Designing a nanobody against a RimI-like acetylase

The target is a ribosomal protein S18 acetylase RimI-like enzyme from Actinomycetes, possibly a single domain of it: MAGLLAGAIAVAYHPVTVDIDRLVVDPSAHRQGIGRALVQDVVRRAEGRMIEVSTGRDNAPARRLYESLGFRTTRDVEVLAGLWVTRYAHCP

The starting binder is a 116-residue nanobody (VHH): QVQLQESGGGLVQAGGSLRLSCVASGRTHSLNVVVWFRQAPGKERKFVAAIVFERIRYAESVKGRFTISRDNAKNTVHLQMNSLKPEDTAVYYCHSEDVRTDAEYWGKGTQVTVSS

A model of the two together, with the target as the first chain:
Amino acid sequence: MAGLLAGAIAVAYHPVTVDIDRLVVDPSAHRQGIGRALVQDVVRRAEGRMIEVSTGRDNAPARRLYESLGFRTTRDVEVLAGLWVTRYAHCP
Amino acid sequence: QVQLQESGGGLVQAGGSLRLSCVASGRTHSLNVVVWFRQAPGKERKFVAAIVFERIRYAESVKGRFTISRDNAKNTVHLQMNSLKPEDTAVYYCHSEDVRTDAEYWGKGTQVTVSS
């Protein structure tokens, strides 16, 4: 390794689905495609399973990333008044 | 089973500080959605602070004094409480939701007592 972690992704691989629990990208590397590369690796390793992920509804960078990789919204969830989370799924 | 556990409560003099922690045990559960509530004796449970992925929200009564944060590596949420007032005396509960399954989890609460 180069000695610095530019990003990390936490993923749970289940028999029929894959869940991305968390994606963290170093702010200094945000526009360097690290997040995209991490998610692309998950898609490859999912081997055709449906992949689900959630992010804040107003998190435009994350939403653009997931949508650009073929994730589609499945629903929005209001956790508190005015605080929304968008759920995404990627189906092969 | 997912179980939430609060810690860090106690007795403190007015003007003091406490740091509460909320951890998930049992089955793996990411603390992406965590809300702190508090309940004073004889009162309704009230919202204190929330962290929902990258978004943070505070009740007006604690804004500027309390700070919520998440340690992703330890899967722990903290509530740093500064400039405590007797009115902050309550049992503090952490609540988490799994937005994937709609499951909700509550801790048993931790007592915070602020003496004047």
């Amino acid at each position: 390794m180069a000695g610095l972690l530019a990003g990390a992704i936490a993923v749970a691989y289940h028999p029929v689905t894959v869940d991305i629990d968390r994606l963290v990208v170093d702010p200094s590397a945000h526009r360097q495609g690290i997040g995209r590369a991490l998610v692309q690796d998950v898609v490859r390793r999912a081997e055709g399973r449906m992949i689900e992920v959630s992010t804040g509804r107003d998190n435009a960078p994350a939403r653009r990333l997931y949508e650009s990789l073929g994730f589609r919204t499945t629903r929005d969830v209001e956790v508190l008044a005015g605080l929304w989370v968008t759920r995404y799924a990627h189906c092969p | 089973q997912v179980q939430l556990q609060e810690s860090g409560g106690g007795l403190v003099q007015a003007g003091g500080s406490l740091r509460l922690s909320c951890v998930a045990s049992g089955r793996t559960h990411s603390l992406n959605v965590v809300v702190w509530f508090r309940q004073a004796p004889g009162k309704e449970r009230k919202f204190v602070a929330a962290i929902v992925f990258e978004r943070i929200r505070y009740a007006e009564s604690v804004k500027g004094r309390f700070t919520i944060s998440r340690d992703n590596a330890k899967n722990t949420v903290h509530l740093q409480m500064n400039s405590l007032k007797p009115e902050d005396t309550a049992v503090y509960y952490c609540h988490s939701e799994d937005v994937r399954t709609d499951a909700e989890y509550w801790g048993k609460g931790t007592q915070v007592t602020v003496s004047s």

The site lies mostly on target strands and combines hydrophobic residues (Val77, Val79, Leu80, Leu83, Val85), acids (Asp19, Asp21, Glu52, loop residue Asp58) and bases (Arg22, Arg75, Arg87). The nanobody approaches with all three CDRs and part of its framework. Each chain is numbered sequentially, without an antibody numbering scheme. All structures and binding effects here are computed, not measured, and may be mistaken.

Each candidate is built on the current lead, initially the starting nanobody, and compared with it. Mutations are always in the binder.

1. V35D/F53N/R100K is predicted to weaken binding greatly. In the lead, binder Val35 rests against target Leu80, Phe53 covers target Ser54, Thr55 and Val85, and Arg100 forms salt bridges with target Asp19 and Asp21. The candidate cannot be placed reliably. Making two hydrophobic side chains polar is a plausible cause, but the three effects cannot be separated.

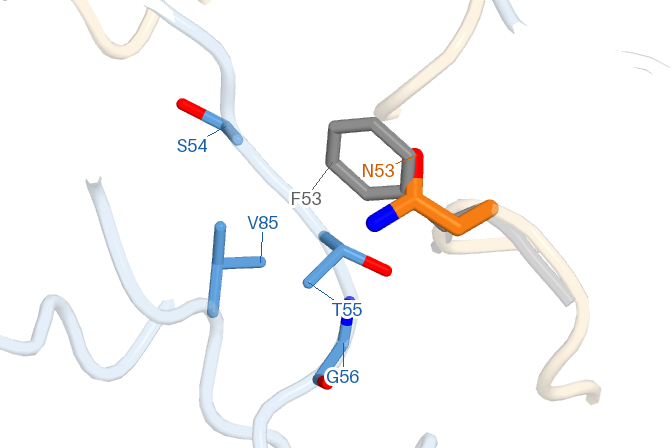
F53N overlaid on the lead's pose near target Ser54, Thr55 and Val85, with the old side chain gray, the new one orange and target residues blue. These views use one predicted model apiece and draw its polar contacts as dashes; the description keeps to bonds found in a majority of the models.

2. With D102E, predicted affinity is essentially unchanged. Binder Asp102 in CDR3 forms a salt bridge with target Arg75, and glutamate, one methylene longer, does the same. Either acid appears to serve, and the lead keeps aspartate.

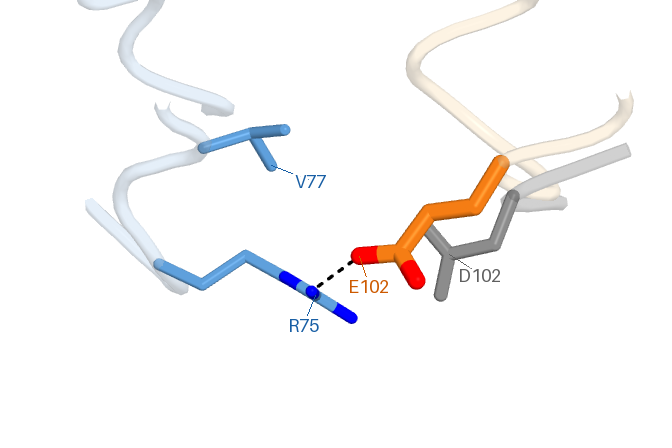
D102E beside target Arg75 and Val77.

3. A50M/V99W underperforms badly in silico. Binder Ala50 in CDR2 only grazes target Leu80 and Leu83, while Val99 in CDR3 sits against target Val85 and hydrogen-bonds through its backbone to Arg87. Both replacements are much larger and could crowd the interface, although no dependable pose emerges to show this.

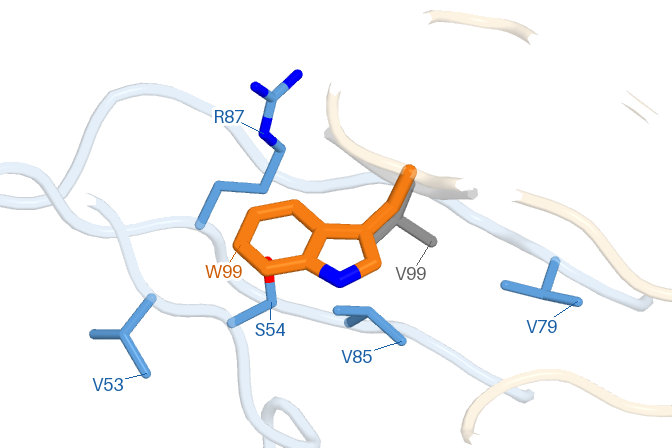
V99W superimposed on the lead's pose near target Val79, Val85 and Arg87.

4. F53V/R57E/D102E is computed to be unfavorable, and its binding geometry is uncertain. D102E was neutral alone, which points toward the CDR2 mutations. Valine removes the binder's ring from target Ser54, Thr55 and Val85. Glutamate replaces binder Arg57, which lies along target Leu83 and donates a hydrogen bond to the Ala81 backbone.

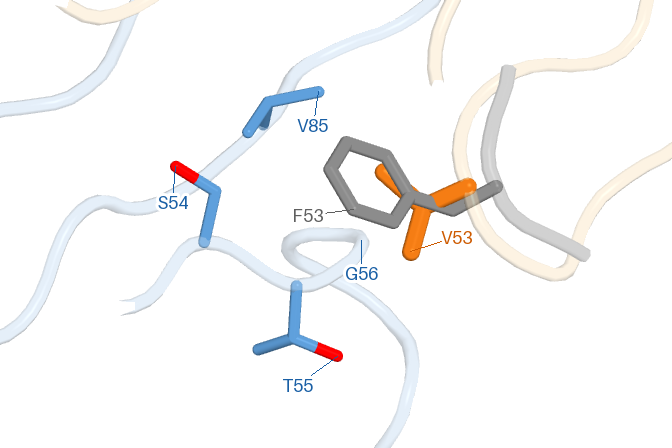
F53V with target Ser54, Thr55, Gly56 and Val85.

5. Predicted affinity falls with R57N. This isolates binder position 57, and again the complex is poorly defined. Asparagine can donate hydrogen bonds, but it is probably too short to reproduce arginine's reach to the target Ala81 backbone or its contact with Leu83.

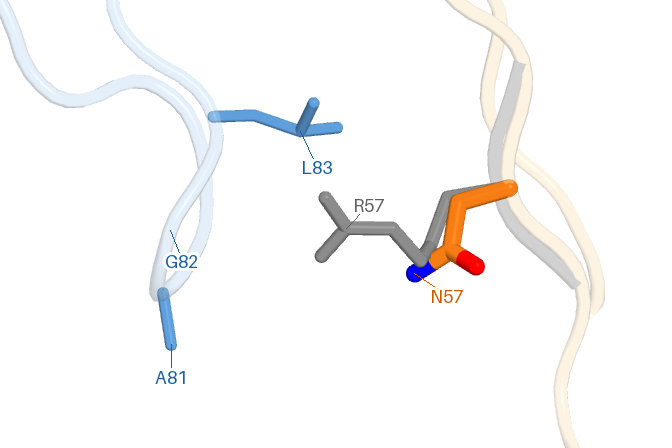
R57N laid over the lead's pose near target Ala81, Gly82 and Leu83.

6. E97L is predicted to strengthen binding and becomes the current lead. Binder residue 97 in CDR3 only brushes target Val77 and Val79 both before and after, so its contacts do not explain the gain. Removing a negative charge beside hydrophobic surface may help. In this lead, binder Arg55 lies against target Leu83 instead of pairing with Asp58, and Arg100 pairs with target Asp19 and Glu52.

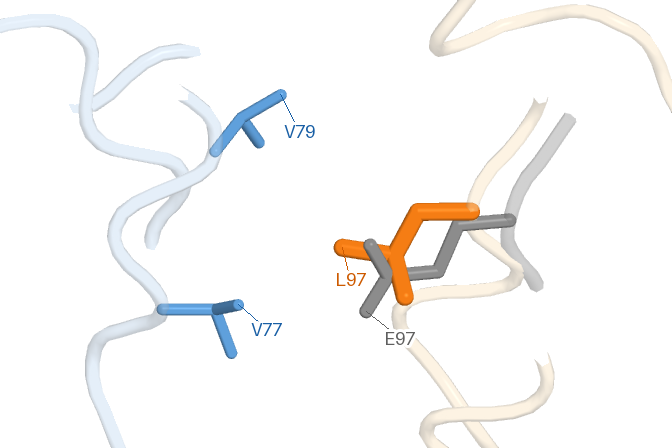
E97L next to target Val77 and Val79.

7. F53R/R55Y/R100N is expected to reduce affinity. Binder Arg53 hydrogen-bonds to target Ser54 and the Asp21 backbone but loses the ring's contacts with Thr55 and Val85. Tyr55 touches target Gly56 and Leu83 and bonds to the Asp58 backbone, while binder Glu54 gains a bond to the Gly56 backbone. Asn100 keeps a backbone bond to target Arg87 but forms no salt bridges. The new hydrogen bonds apparently fail to repay the lost packing and charge pairing.

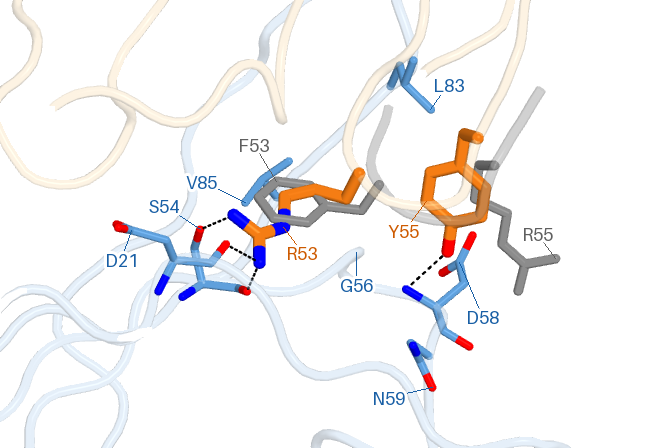
F53R/R55Y among target Asp21, Ser54, Gly56, Asp58, Leu83 and Val85.

8. For A50L/R100S, predicted affinity drops sharply and no trustworthy pose is found. Leucine adds bulk where binder Ala50 just meets target Leu80. Serine has neither the length nor the charge with which Arg100 engages target Asp19 and Glu52. Either mutation, or both, could be responsible.

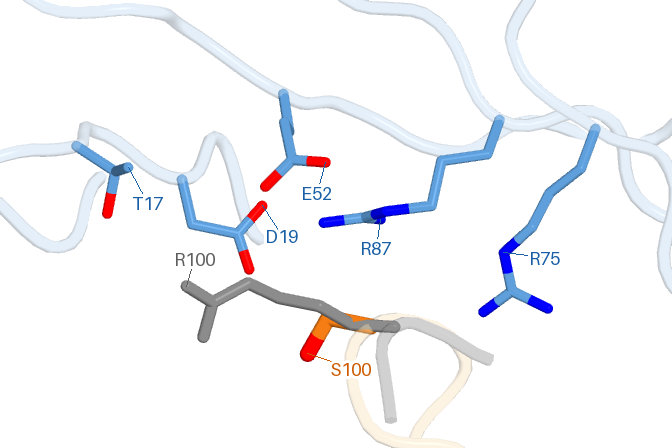
R100S near target Asp19, Glu52 and Arg87.

9. S30R/F53Y/V99L performs about as well as the lead in silico and is not carried forward. In CDR1, Arg30 trades serine's hydrogen bond to target Asp21 for simple contact. Binder Tyr53 still covers target Ser54 and Val85, though not Thr55. Leu99 keeps target Val85 and Arg87, adding contact with Val77 and a backbone bond to Arg75. These conservative exchanges at 53 and 99 seem tolerated, although opposing effects could be cancelling.

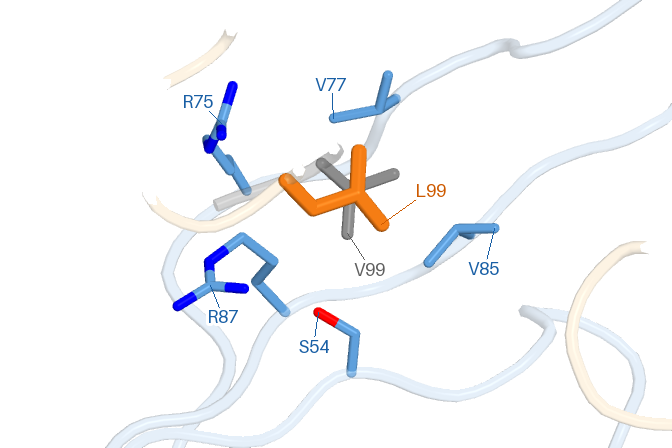
V99L with target Arg75, Val77, Val85 and Arg87.

10. R100Y/D102L is computed to be strongly unfavorable. It removes both of CDR3's charged links: binder Arg100 to target Asp19 and Glu52, and binder Asp102 to target Arg75. The candidate has no well-defined placement, consistent with uncharged side chains being poor partners for this highly charged patch.

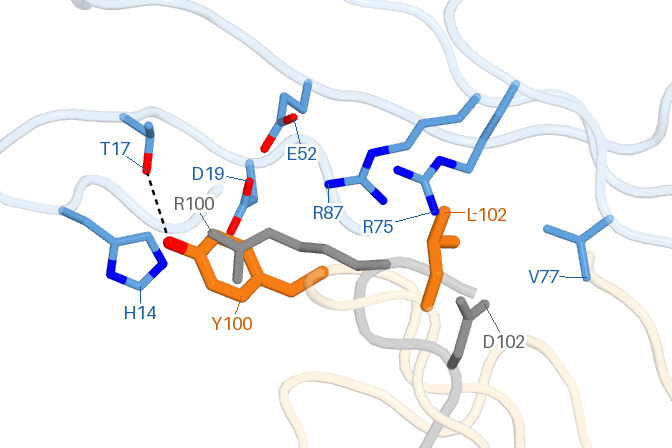
R100Y/D102L near target Asp19, Glu52, Arg75 and Arg87.

11. R57G/D102K is expected to reduce affinity severely, and the modelled pose is unreliable. Glycine removes the binder side chain that reaches target Ala81 and Leu83. Lysine puts a positive charge where binder Asp102 paired with target Arg75, potentially turning attraction into repulsion. Their separate costs are unknown.

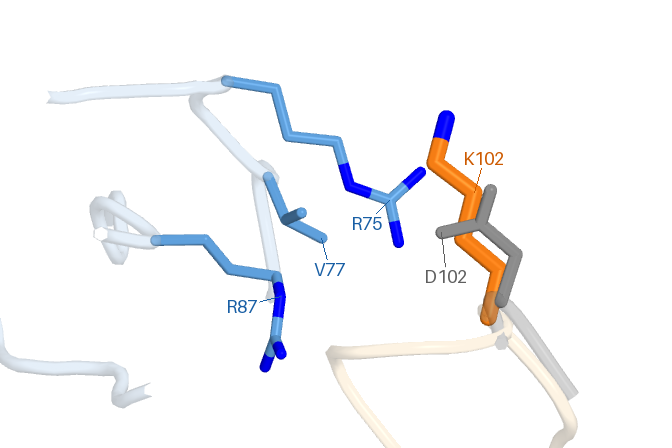
D102K near target Arg75, Val77 and Arg87.

12. L97R leaves predicted affinity about level, so leucine stays. Like leucine, binder Arg97 only skims target Val77 and Val79, and it also brushes Glu78. In the binder framework, Asn75 gains a hydrogen bond to target Arg22 while Phe47 loses contact with target Leu80. Since such different side chains perform alike, the gain in candidate 6 probably owes more to removing glutamate than to adding leucine.

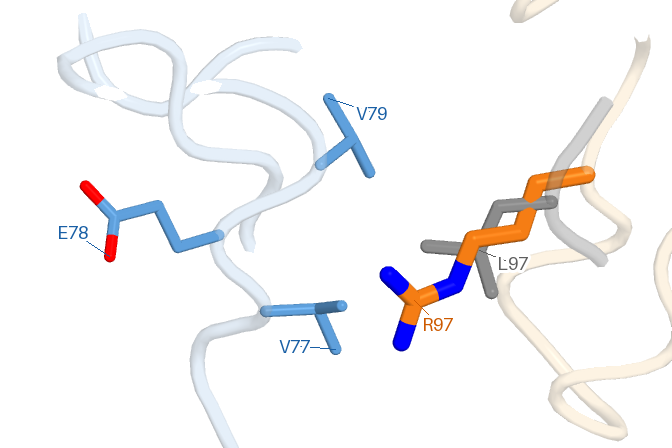
L97R beside target Val77, Glu78 and Val79.

13. A50S/R55E/R100N falls far below the lead in silico, with no credible binding geometry. Binder positions 50 and 55 border target Leu80 and Leu83, and now carry a hydroxyl and an acid. Asn100 lacks the charge to pair with target Asp19 and Glu52. Candidate 7 loses less with the same R100N, suggesting that the accompanying mutations matter too.

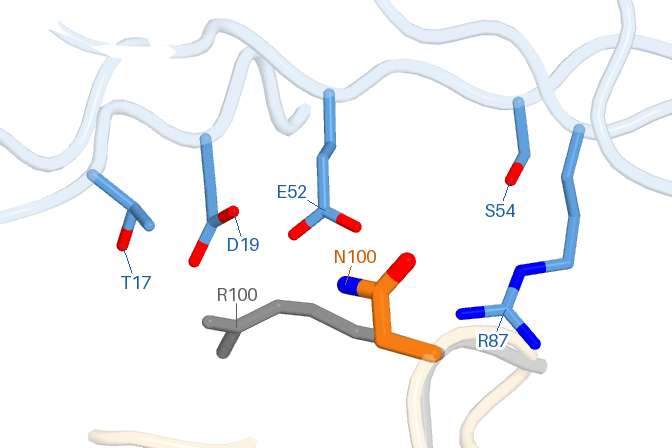
R100N near target Asp19, Glu52 and Arg87.

14. R100N/T101D/D102T is predicted to weaken binding. Binder Asn100 retains its backbone bond to target Arg87 but loses the salt bridges to Asp19 and Glu52. Thr102 makes only glancing contact with target Arg75 and Val77. Asp101, like the threonine before it, stays at the margin of target Arg87, and it approaches Arg75 without forming a salt bridge. Shifting the acid by one position does not appear to replace the original pairing.

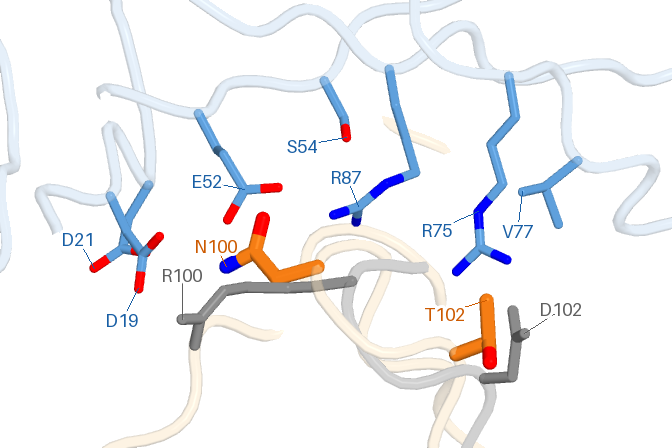
R100N/D102T with target Asp19, Glu52, Arg75, Val77 and Arg87.

15. Predicted affinity falls steeply with N32T/R100V, and the complex is not confidently modelled. Binder Asn32 in CDR1 hydrogen-bonds to the target Asp21 backbone, which the shorter threonine may not reach. Valine cannot pair with target Asp19 or Glu52. The loss of Arg100 is a likely contributor, but it is not isolated here.

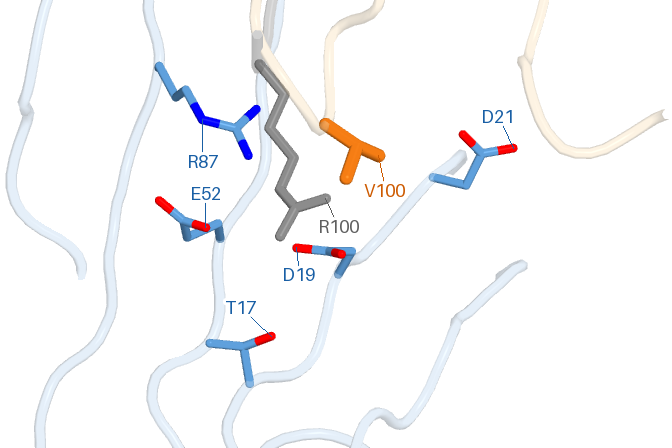
R100V near target Asp19, Asp21, Glu52 and Arg87.

16. F53K underperforms in silico. Binder Lys53 hydrogen-bonds to target Ser54 and the Asp21 backbone, and binder Asn32 gains a bond to Asp21, but contact with target Thr55 and Val85 disappears. This single mutation echoes Arg53 in candidate 7 and suggests that a ring covering the strand surface is worth more here than extra hydrogen bonds.

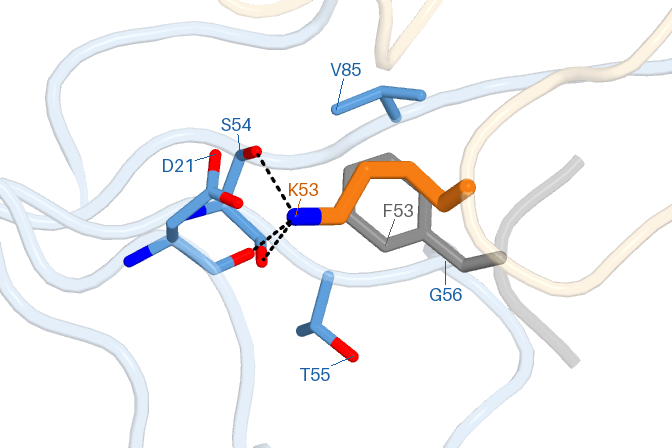
F53K with target Asp21, Ser54, Thr55 and Val85.

17. R55G/D102E is expected to enhance affinity, and both mutations enter the current lead. Gly55 gives up arginine's contact with target Leu83. Glu102 keeps the salt bridge to target Arg75 and also lies against Val77. Binder Asn32 and Arg57 gain hydrogen bonds to target Asp21 and the Gly82 backbone, respectively. Glycine may let CDR2 settle more comfortably, but D102E was neutral only in an earlier background, so the credit remains uncertain.

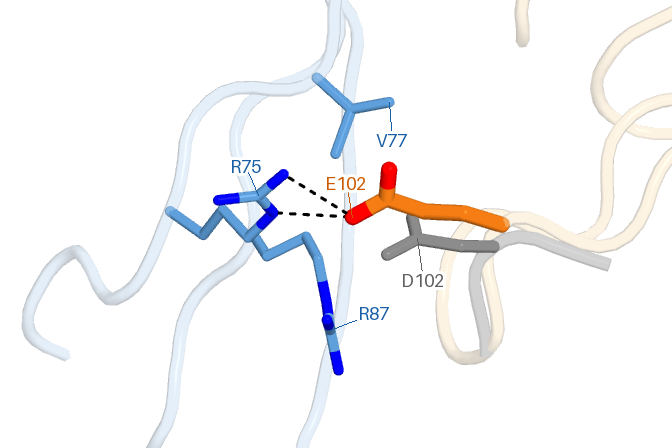
D102E with target Arg75, Val77 and Arg87.

18. T28G/R57Y/E104K outperforms the lead in silico and replaces it. Binder Tyr57 preserves contact with target Leu83 and exchanges arginine's bonds to the Ala81 and Gly82 backbone for a hydrogen bond to Asp58. Binder positions 28 and 104 make no persistent target contact before or after. Tyrosine offers the most visible explanation, but indirect effects of loop flexibility or charge cannot be excluded.

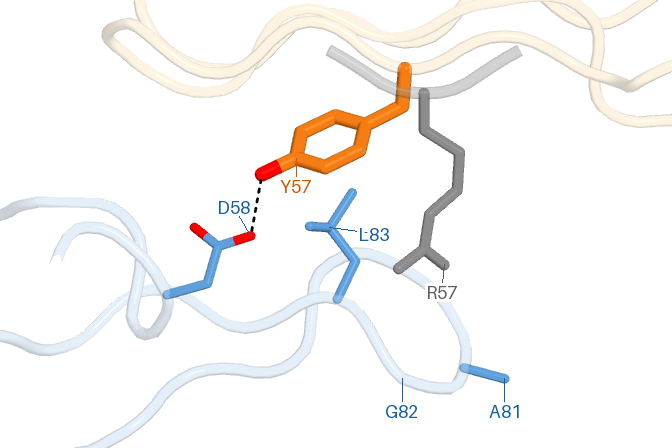
R57Y among target Asp58, Ala81, Gly82 and Leu83.

The best design overall carries T28G/R55G/R57Y/E97L/D102E/E104K. It is predicted to bind far more strongly than the starting nanobody, with moderate confidence in the modelled interface.

Final sequence: QVQLQESGGGLVQAGGSLRLSCVASGRGHSLNVVVWFRQAPGKERKFVAAIVFEGIYYAESVKGRFTISRDNAKNTVHLQMNSLKPEDTAVYYCHSLDVRTEAKYWGKGTQVTVSS

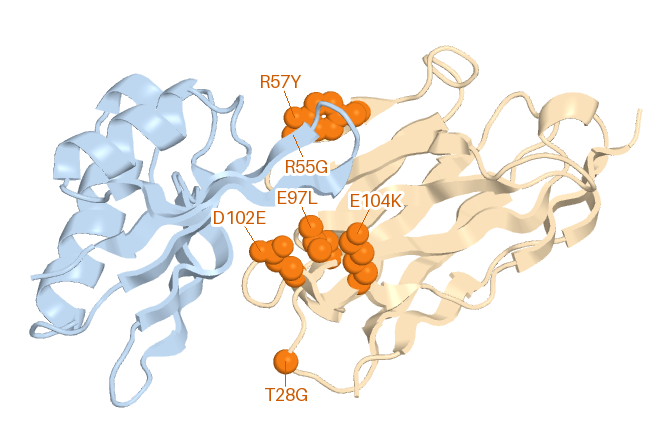
The final complex, with the target pale blue, the binder pale orange and side chains that differ from the start as orange spheres.

The predictions favor a binder that covers the target's hydrophobic strand surface and matches the charges beside it. Binder position 53 suits an aromatic ring over target Ser54 and Val85. Position 57 seems to need a large side chain that reaches target Leu83 and donates a hydrogen bond, as arginine and tyrosine do. Position 99 suits a moderate aliphatic side chain against target Val85. In the final model, binder Val33 and Leu97 cover target Val79, Val35 and Phe47 cover Leu80, and Asn32 hydrogen-bonds to target Asp21 and Arg22.

For charge pairing, the predictions favor binder Arg100 facing target Asp19 and Glu52, and an acid at 102 facing target Arg75. Every candidate that gives up either fares worse, though always with other mutations present. Position 55 can do without a side chain.

The clearest things to avoid, each computed as a single change, are lysine at binder position 53, asparagine at 57 and glutamate at 97. Combined mutations also caution against replacing Ala50, placing tryptophan at 99 or putting an acid against target Leu80.